The target was Sperm flagellar protein 2-like from Eumetazoa, possibly a single domain of it: MSEILCQWLNQELKVSRTVSPKSFAKAFSSGYLIGEVLHKFELQDDFSEFSESRVSSAKLNNFSRLEPTLHLLGVQFDQNVAHSIITEKPGAATKLLYQLYIALQKKKKSGLTGMEMQTMQPPTNLRLQNMKSDAFREAST

The starting design was a 63-residue minibinder: SRRRREEEIERRMREAEEEFAEFRADYIAQGPPSGEELRDMREFLREYMRRLRARLEAEFAAQ

The predicted pose of the binder on its target:
Amino acid sequence: MSEILCQWLNQELKVSRTVSPKSFAKAFSSGYLIGEVLHKFELQDDFSEFSESRVSSAKLNNFSRLEPTLHLLGVQFDQNVAHSIITEKPGAATKLLYQLYIALQKKKKSGLTGMEMQTMQPPTNLRLQNMKSDAFREAST
Amino acid sequence: SRRRREEEIERRMREAEEEFAEFRADYIAQGPPSGEELRDMREFLREYMRRLRARLEAEFAAQ
């Protein structure tokens, strides 16, 4: 499974670091390459604020910046998912990249600019179970 | 050695399919998927297996 995601990342998107199935978990553990992917689709305006540092605070900062964009794309993402990816839990990064691939391919294939993905339909499934940020209180009403 | 190549490709294809089945089971365990999500998984698997076979055939042809 990760072989095809690597082909997409390396050959189609041409991300800044070559990714292999063996290096997949480590390559995505900081969230930097996720930000790069989103930036190539013009979905992450603050990519210049992302850090390649492997220091935990830098990784957490990167994932905090990714959260709104991942939610808009319908990717299942919360603090537990971020922790699993940061700690390189087997399959964690692959699951996120699968969901990202599907969301981005749908956008490209249907001719959408992301407008239907980002528009006025509020999320009907409230997956806010581990959100502790005040930023989401207003969105839940 | 063509027979050996075909056996290796078939092994790699089975391995990839088993990995996807495990991924699907984990994905579904988090809650019932929508019809759209099920179609996405089927379409992804079809394309994944097609691309994997094409790459493996090209890889062995270059040897």

The site joined the target's N-terminal stretch, from Met1 to Glu12, with its helical stretch from Thr94 to Lys109. Target Met1, Ile4, Tyr98, Tyr101 and Ile102 formed a largely hydrophobic patch, bordered by charged residues such as Glu3, Glu12 and Lys106. The binder lay against it with two helices. All structures and outcomes below came from models, and none was checked by experiment.

## Round 1: Phe23

Threonine went in place of the binder's Phe23, a first-helix residue that packed against target Met1, Lys95 and Tyr98. Computed binding went down sharply. The model found no reliable pose, probably because small, polar threonine could not span the two stretches of the target as the ring had.

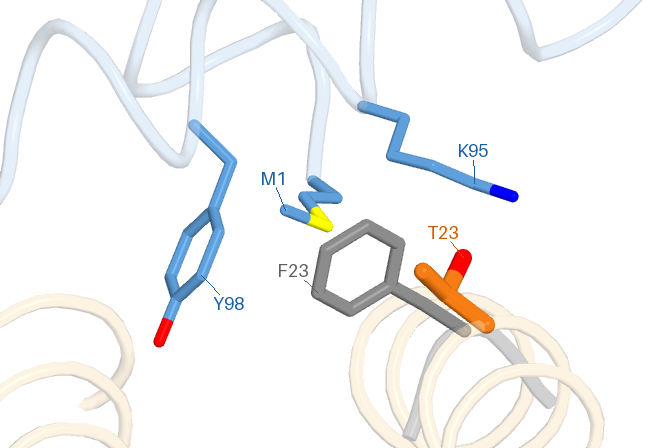
Threonine (orange) in place of Phe23 (gray), laid onto the earlier pose, with target Met1, Lys95 and Tyr98 (blue). These views use one predicted model apiece and draw its polar contacts as dashes; some don't hold up in repeat predictions, and the text doesn't count them.

## Round 2: Phe44

The change was tryptophan in place of Phe44, on the binder's second helix, which rested on target Met1, Tyr98, Tyr101 and Ile102. The calculation strongly disfavored it. No convincing complex formed, suggesting that the double ring was too bulky for the space.

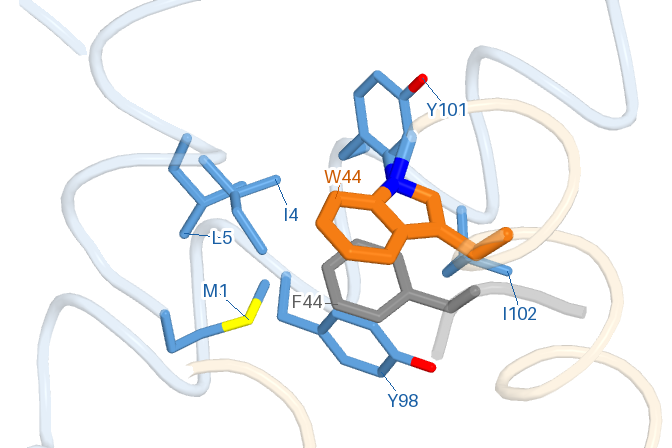
Tryptophan in place of Phe44, with target Met1, Ile4, Leu5, Tyr98, Tyr101 and Ile102.

## Round 3: Phe44

Methionine was tried in place of Phe44, against the same four target residues. By the model, this variant was far less likely to bind. It could not be placed with confidence; a flexible chain presumably made a poor substitute for a flat, rigid ring.

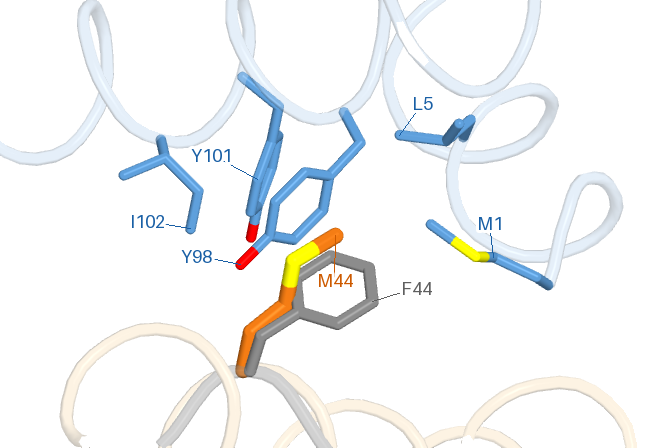
Methionine in place of Phe44, laid onto the earlier pose, with target Met1, Leu5, Tyr98, Tyr101 and Ile102.

## Round 4: Arg51

Lysine went in place of the binder's Arg51, a second-helix residue that lay against target Ile4 and formed a salt bridge with Glu12. Predicted affinity increased, and Lys51 was carried forward. The lysine kept the positive charge but only grazed target Glu12 and Tyr101, so the contacts did not explain the gain.

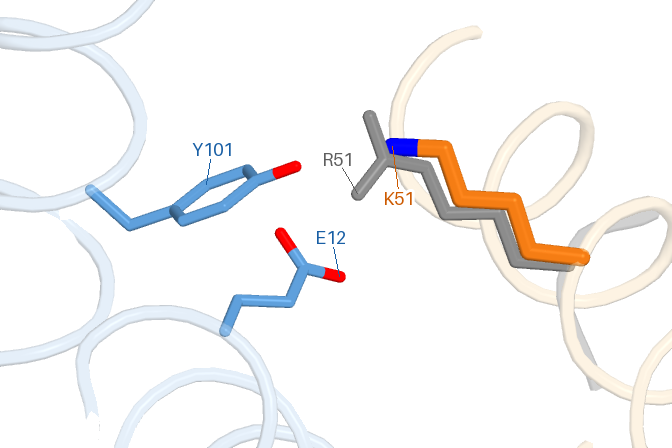
Lysine in place of Arg51, with the old binder laid onto the new pose, near target Glu12 and Tyr101.

## Round 5: Phe23

The change was isoleucine in place of Phe23, which in the running best touched target Met1, Thr94, Lys95 and Tyr98. It was computed to be highly unfavorable. As with threonine, no dependable pose emerged, so hydrophobicity without the ring's shape and reach was apparently not enough.

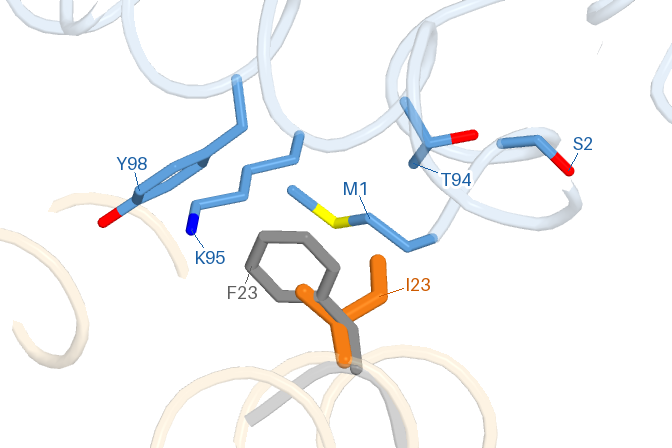
Isoleucine in place of Phe23, laid onto the earlier pose, with target Met1, Ser2, Thr94, Lys95 and Tyr98.

## Round 6: Phe44

Leucine went in place of Phe44, now in contact with target Met1, Ile4, Tyr98, Tyr101 and Ile102. Predicted affinity decreased steeply. The model could not settle on a binding mode, perhaps because the shorter, branched chain left the patch poorly filled.

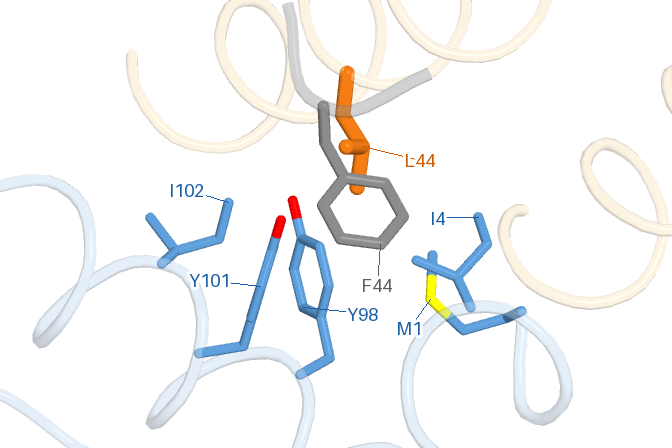
Leucine in place of Phe44, with target Met1, Ile4, Tyr98, Tyr101 and Ile102.

## Round 7: Arg55

Tyrosine was tried in place of the binder's Arg55, a second-helix residue hydrogen-bonded to target Gln7. Computed binding went far down. The tyrosine only brushed Gln7, and new packing of binder Phe20 on target Ile4 and binder Phe44 on target Leu5 did not compensate. This polar edge, near target Glu3 and Glu12, probably suited a long, positively charged hydrogen-bond donor better.

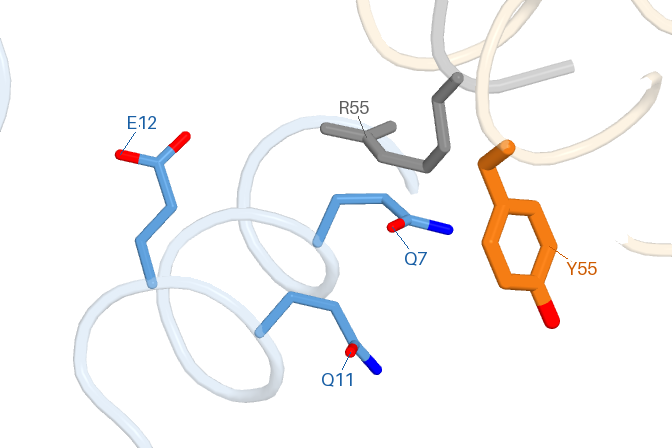
Tyrosine in place of Arg55, with target Gln7, Gln11 and Glu12.

## Round 8: Tyr48

The change was arginine in place of Tyr48, which packed from the binder's second helix onto target Ile4. The calculation disfavored it heavily. No trustworthy pose remained, possibly because a charge was costly to bury beside that hydrophobic residue.

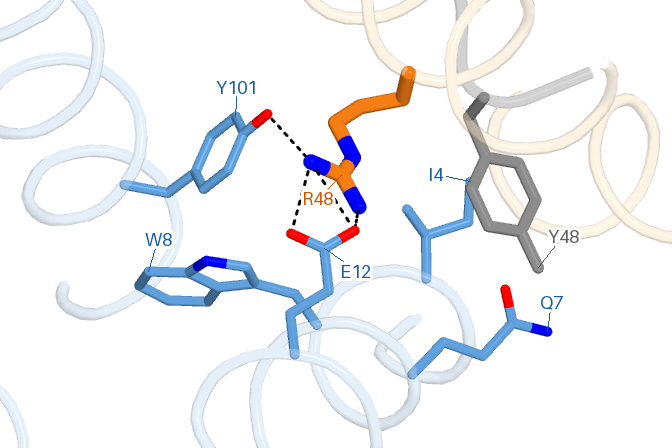
Arginine in place of Tyr48, with target Ile4, Gln7, Trp8, Glu12 and Tyr101.

## Round 9: Glu37

Alanine went in place of Glu37, early in the binder's second helix and only marginally in contact with target Gln76 and Tyr98. The variant was much less likely to bind, by the model. Alanine made no lasting contact and the pose shifted, with binder Glu43 gaining a salt bridge to target Lys109 and binder Glu19 leaving the like charge of target Glu3. These contacts gave no clear reason for so large a loss.

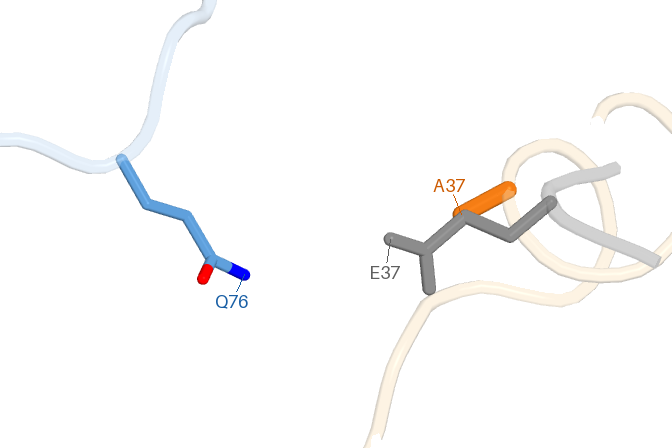
Alanine in place of Glu37, with target Gln76.

## Round 10: Leu52

The change was alanine in place of Leu52, a second-helix binder residue that lightly touched target Gln7. It was computed to be unfavorable. Alanine had no consistent contact with the target, although binder Tyr27 gained packing on target Gln99. So little contact was lost that the cause may have been indirect, such as weaker packing within the binder.

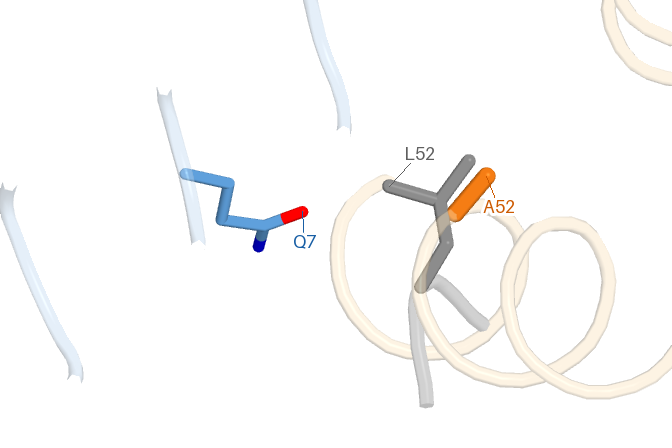
Alanine in place of Leu52, with target Gln7.

## Round 11: Phe44

Tyrosine went in place of Phe44, adding a hydroxyl to the ring that sat on target Met1, Ile4, Tyr98, Tyr101 and Ile102. Predicted affinity decreased, though less than with the earlier changes here. The tyrosine hydrogen-bonded to the Met1 backbone and reached Leu5, but missed Ile102, and binder Phe23 lost target Thr94. Keeping the ring probably preserved much of the fit, while the hydroxyl disturbed the packing around it.

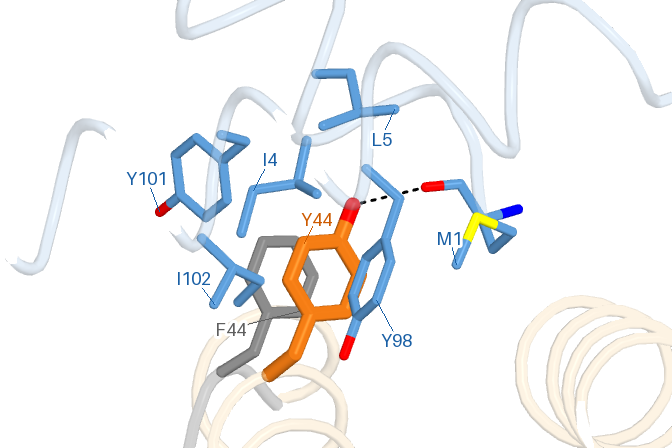
Tyrosine in place of Phe44, with target Met1, Ile4, Leu5, Tyr98, Tyr101 and Ile102.

## Round 12: Tyr48

Methionine was tried in place of Tyr48, the binder residue resting on target Ile4. Computed binding went up, and Met48 joined Lys51 in the running best. The methionine also packed on Ile4, so no new contact accounted for the gain. A flexible, uncharged chain may simply have fitted there more comfortably.

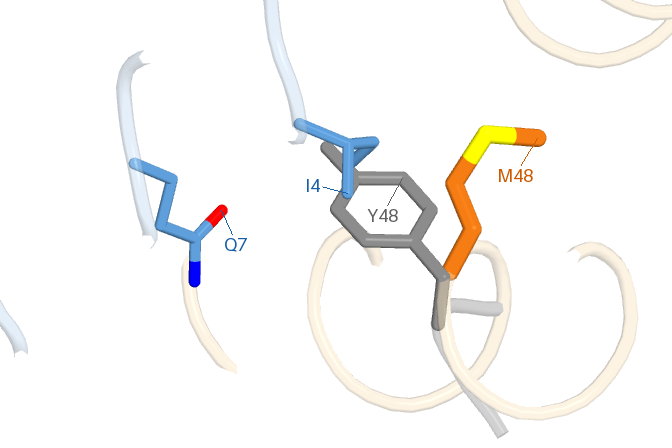
Methionine in place of Tyr48, with target Ile4 and Gln7.

## Round 13: Tyr27

The change was tryptophan in place of Tyr27, which lay against target Lys95 and Tyr98 from the binder's first helix. The calculation favored it, and Trp27 was kept. Tryptophan held both contacts and added target Gln99, suggesting that this side of the patch had room for a broader ring.

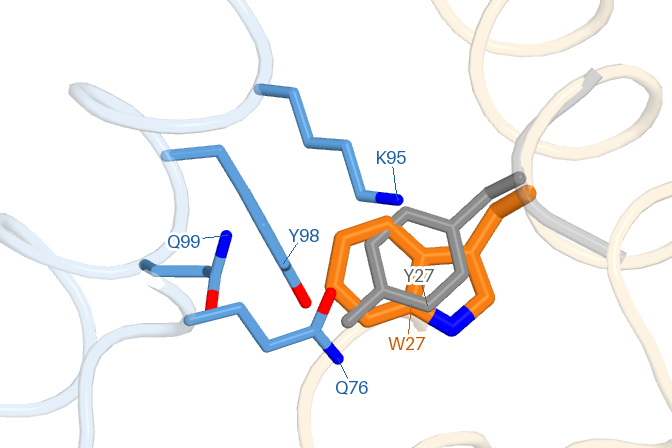
Tryptophan in place of Tyr27, with target Gln76, Lys95, Tyr98 and Gln99.

## Round 14: Phe23

Tyrosine went in place of Phe23, whose ring met target Met1, Thr94, Lys95 and Tyr98. Predicted affinity decreased greatly. The pose shifted and the tyrosine lost Thr94. Binder Asp26 gained a salt bridge with target Lys95, but binder Lys51 and Arg55 lost their packing on target Glu12 and Gln7. There was probably no room for the hydroxyl without displacing the binder.

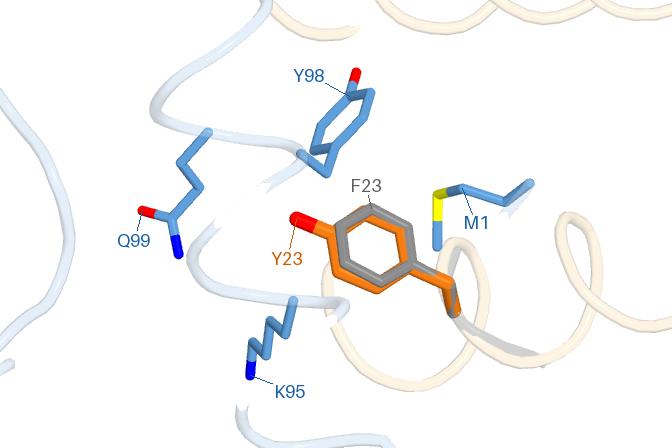
Tyrosine in place of Phe23, with the old binder laid onto the new pose, near target Met1, Lys95, Tyr98 and Gln99.

## Round 15: Phe20

Isoleucine was tried in place of the binder's Phe20, a first-helix residue packed against target Met1. Computed binding was essentially unchanged, and the running best kept Phe20. The isoleucine leaned on target Ile4 instead. Binder Met48 gained contacts with target Gln7 and Trp8 while binder Phe44 lost target Ile102, among other exchanges that seemingly canceled out.

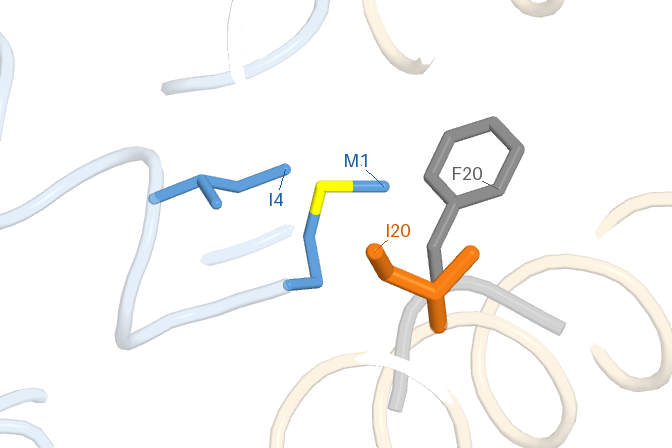
Isoleucine in place of Phe20, with target Met1 and Ile4.

## Round 16: Phe44

The change was isoleucine in place of Phe44, which by now touched target Met1, Ile4, Leu5, Tyr98, Tyr101 and Ile102. It was computed to be very unfavorable. Isoleucine retained only Tyr101 and Ile102, the pose moved, and binder Phe20 and Phe23 both came off target Met1. The ring had probably anchored the target's N-terminal stretch in a way this shorter chain could not.

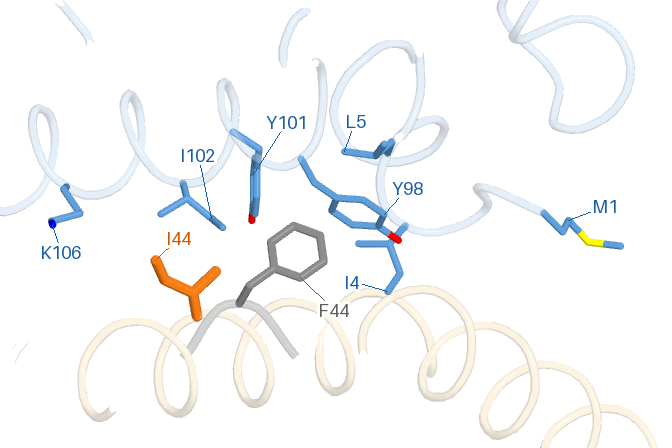
Isoleucine in place of Phe44, with target Met1, Ile4, Leu5, Tyr98, Tyr101, Ile102 and Lys106.

## Round 17: Glu47

Arginine went in place of Glu47, a second-helix binder residue that just reached target Tyr101. By the model, the variant was more likely to bind, and it became the running best. Arg47 formed a salt bridge with target Glu12, while binder Lys51 lost its own. Binder Met48 and Leu52 gained backbone hydrogen bonds to target Gln7, and Met48 also reached target Trp8. Turning a negative charge positive near Glu12 likely helped, despite the like charge of target Lys108 nearby.

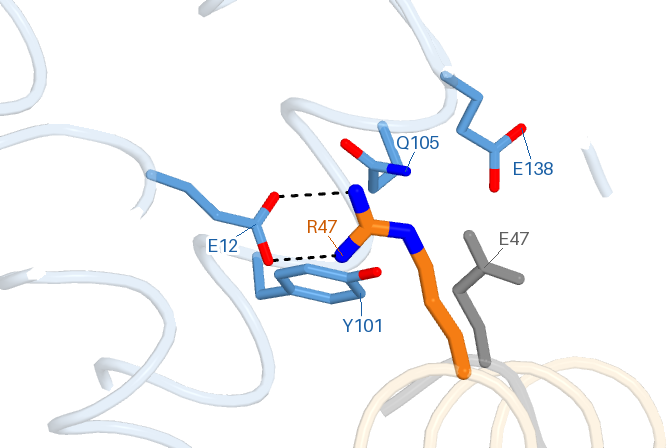
Arginine in place of Glu47, with target Glu12, Tyr101, Gln105 and Glu138.

## Round 18: Met48

The change was leucine in place of Met48, which packed on target Ile4, Trp8 and Tyr101 and made a backbone hydrogen bond to Gln7. Computed binding went down by a wide margin. The binder took a different pose, with the leucine on target Tyr98, Gln99 and Ile102. Branched leucine perhaps could not fit where the slender methionine had.

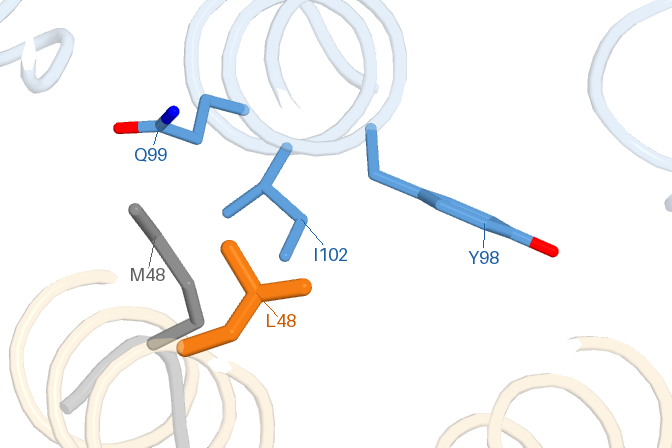
Leucine in place of Met48, with the old binder laid onto the new pose, near target Tyr98, Gln99 and Ile102.

## The final design

The best design overall came from round 17: SRRRREEEIERRMREAEEEFAEFRADWIAQGPPSGEELRDMREFLRRMMRKLRARLEAEFAAQ

It carried Trp27, Arg47, Met48 and Lys51. Its predicted affinity was far above that of the start, and its interface was modelled with confidence.

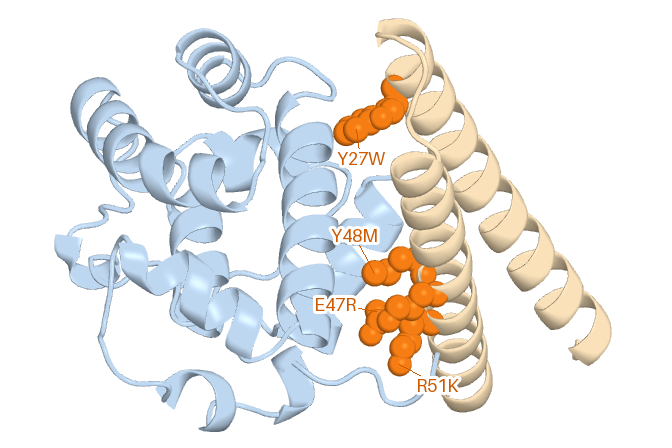
The final complex, with the target in pale blue, the binder in pale orange and the side chains that differ from the start as orange spheres.

## What the predictions favored

The predictions favored plain phenyl rings at binder positions 23 and 44, bridging target Met1 and Tyr98. Every substitute lowered computed binding, whether smaller, more flexible, larger or hydroxylated. Around this core, they favored a broad tryptophan at binder position 27, against target Lys95, Tyr98 and Gln99, and an unbranched methionine at 48, against target Ile4, Trp8 and Tyr101, where arginine and leucine fared poorly. Binder position 20 accepted either phenylalanine or isoleucine.

At the polar edge around target Glu3, Gln7 and Glu12, the models preferred positive side chains on the binder: arginine at 47, lysine over arginine at 51, and arginine over tyrosine at 55. Binder Glu36, Asp40 and Glu43 paired with target Lys106 and Lys109, though none was varied. The predictions also argued against trimming binder Glu37 or Leu52 to alanine, however slight their contacts looked.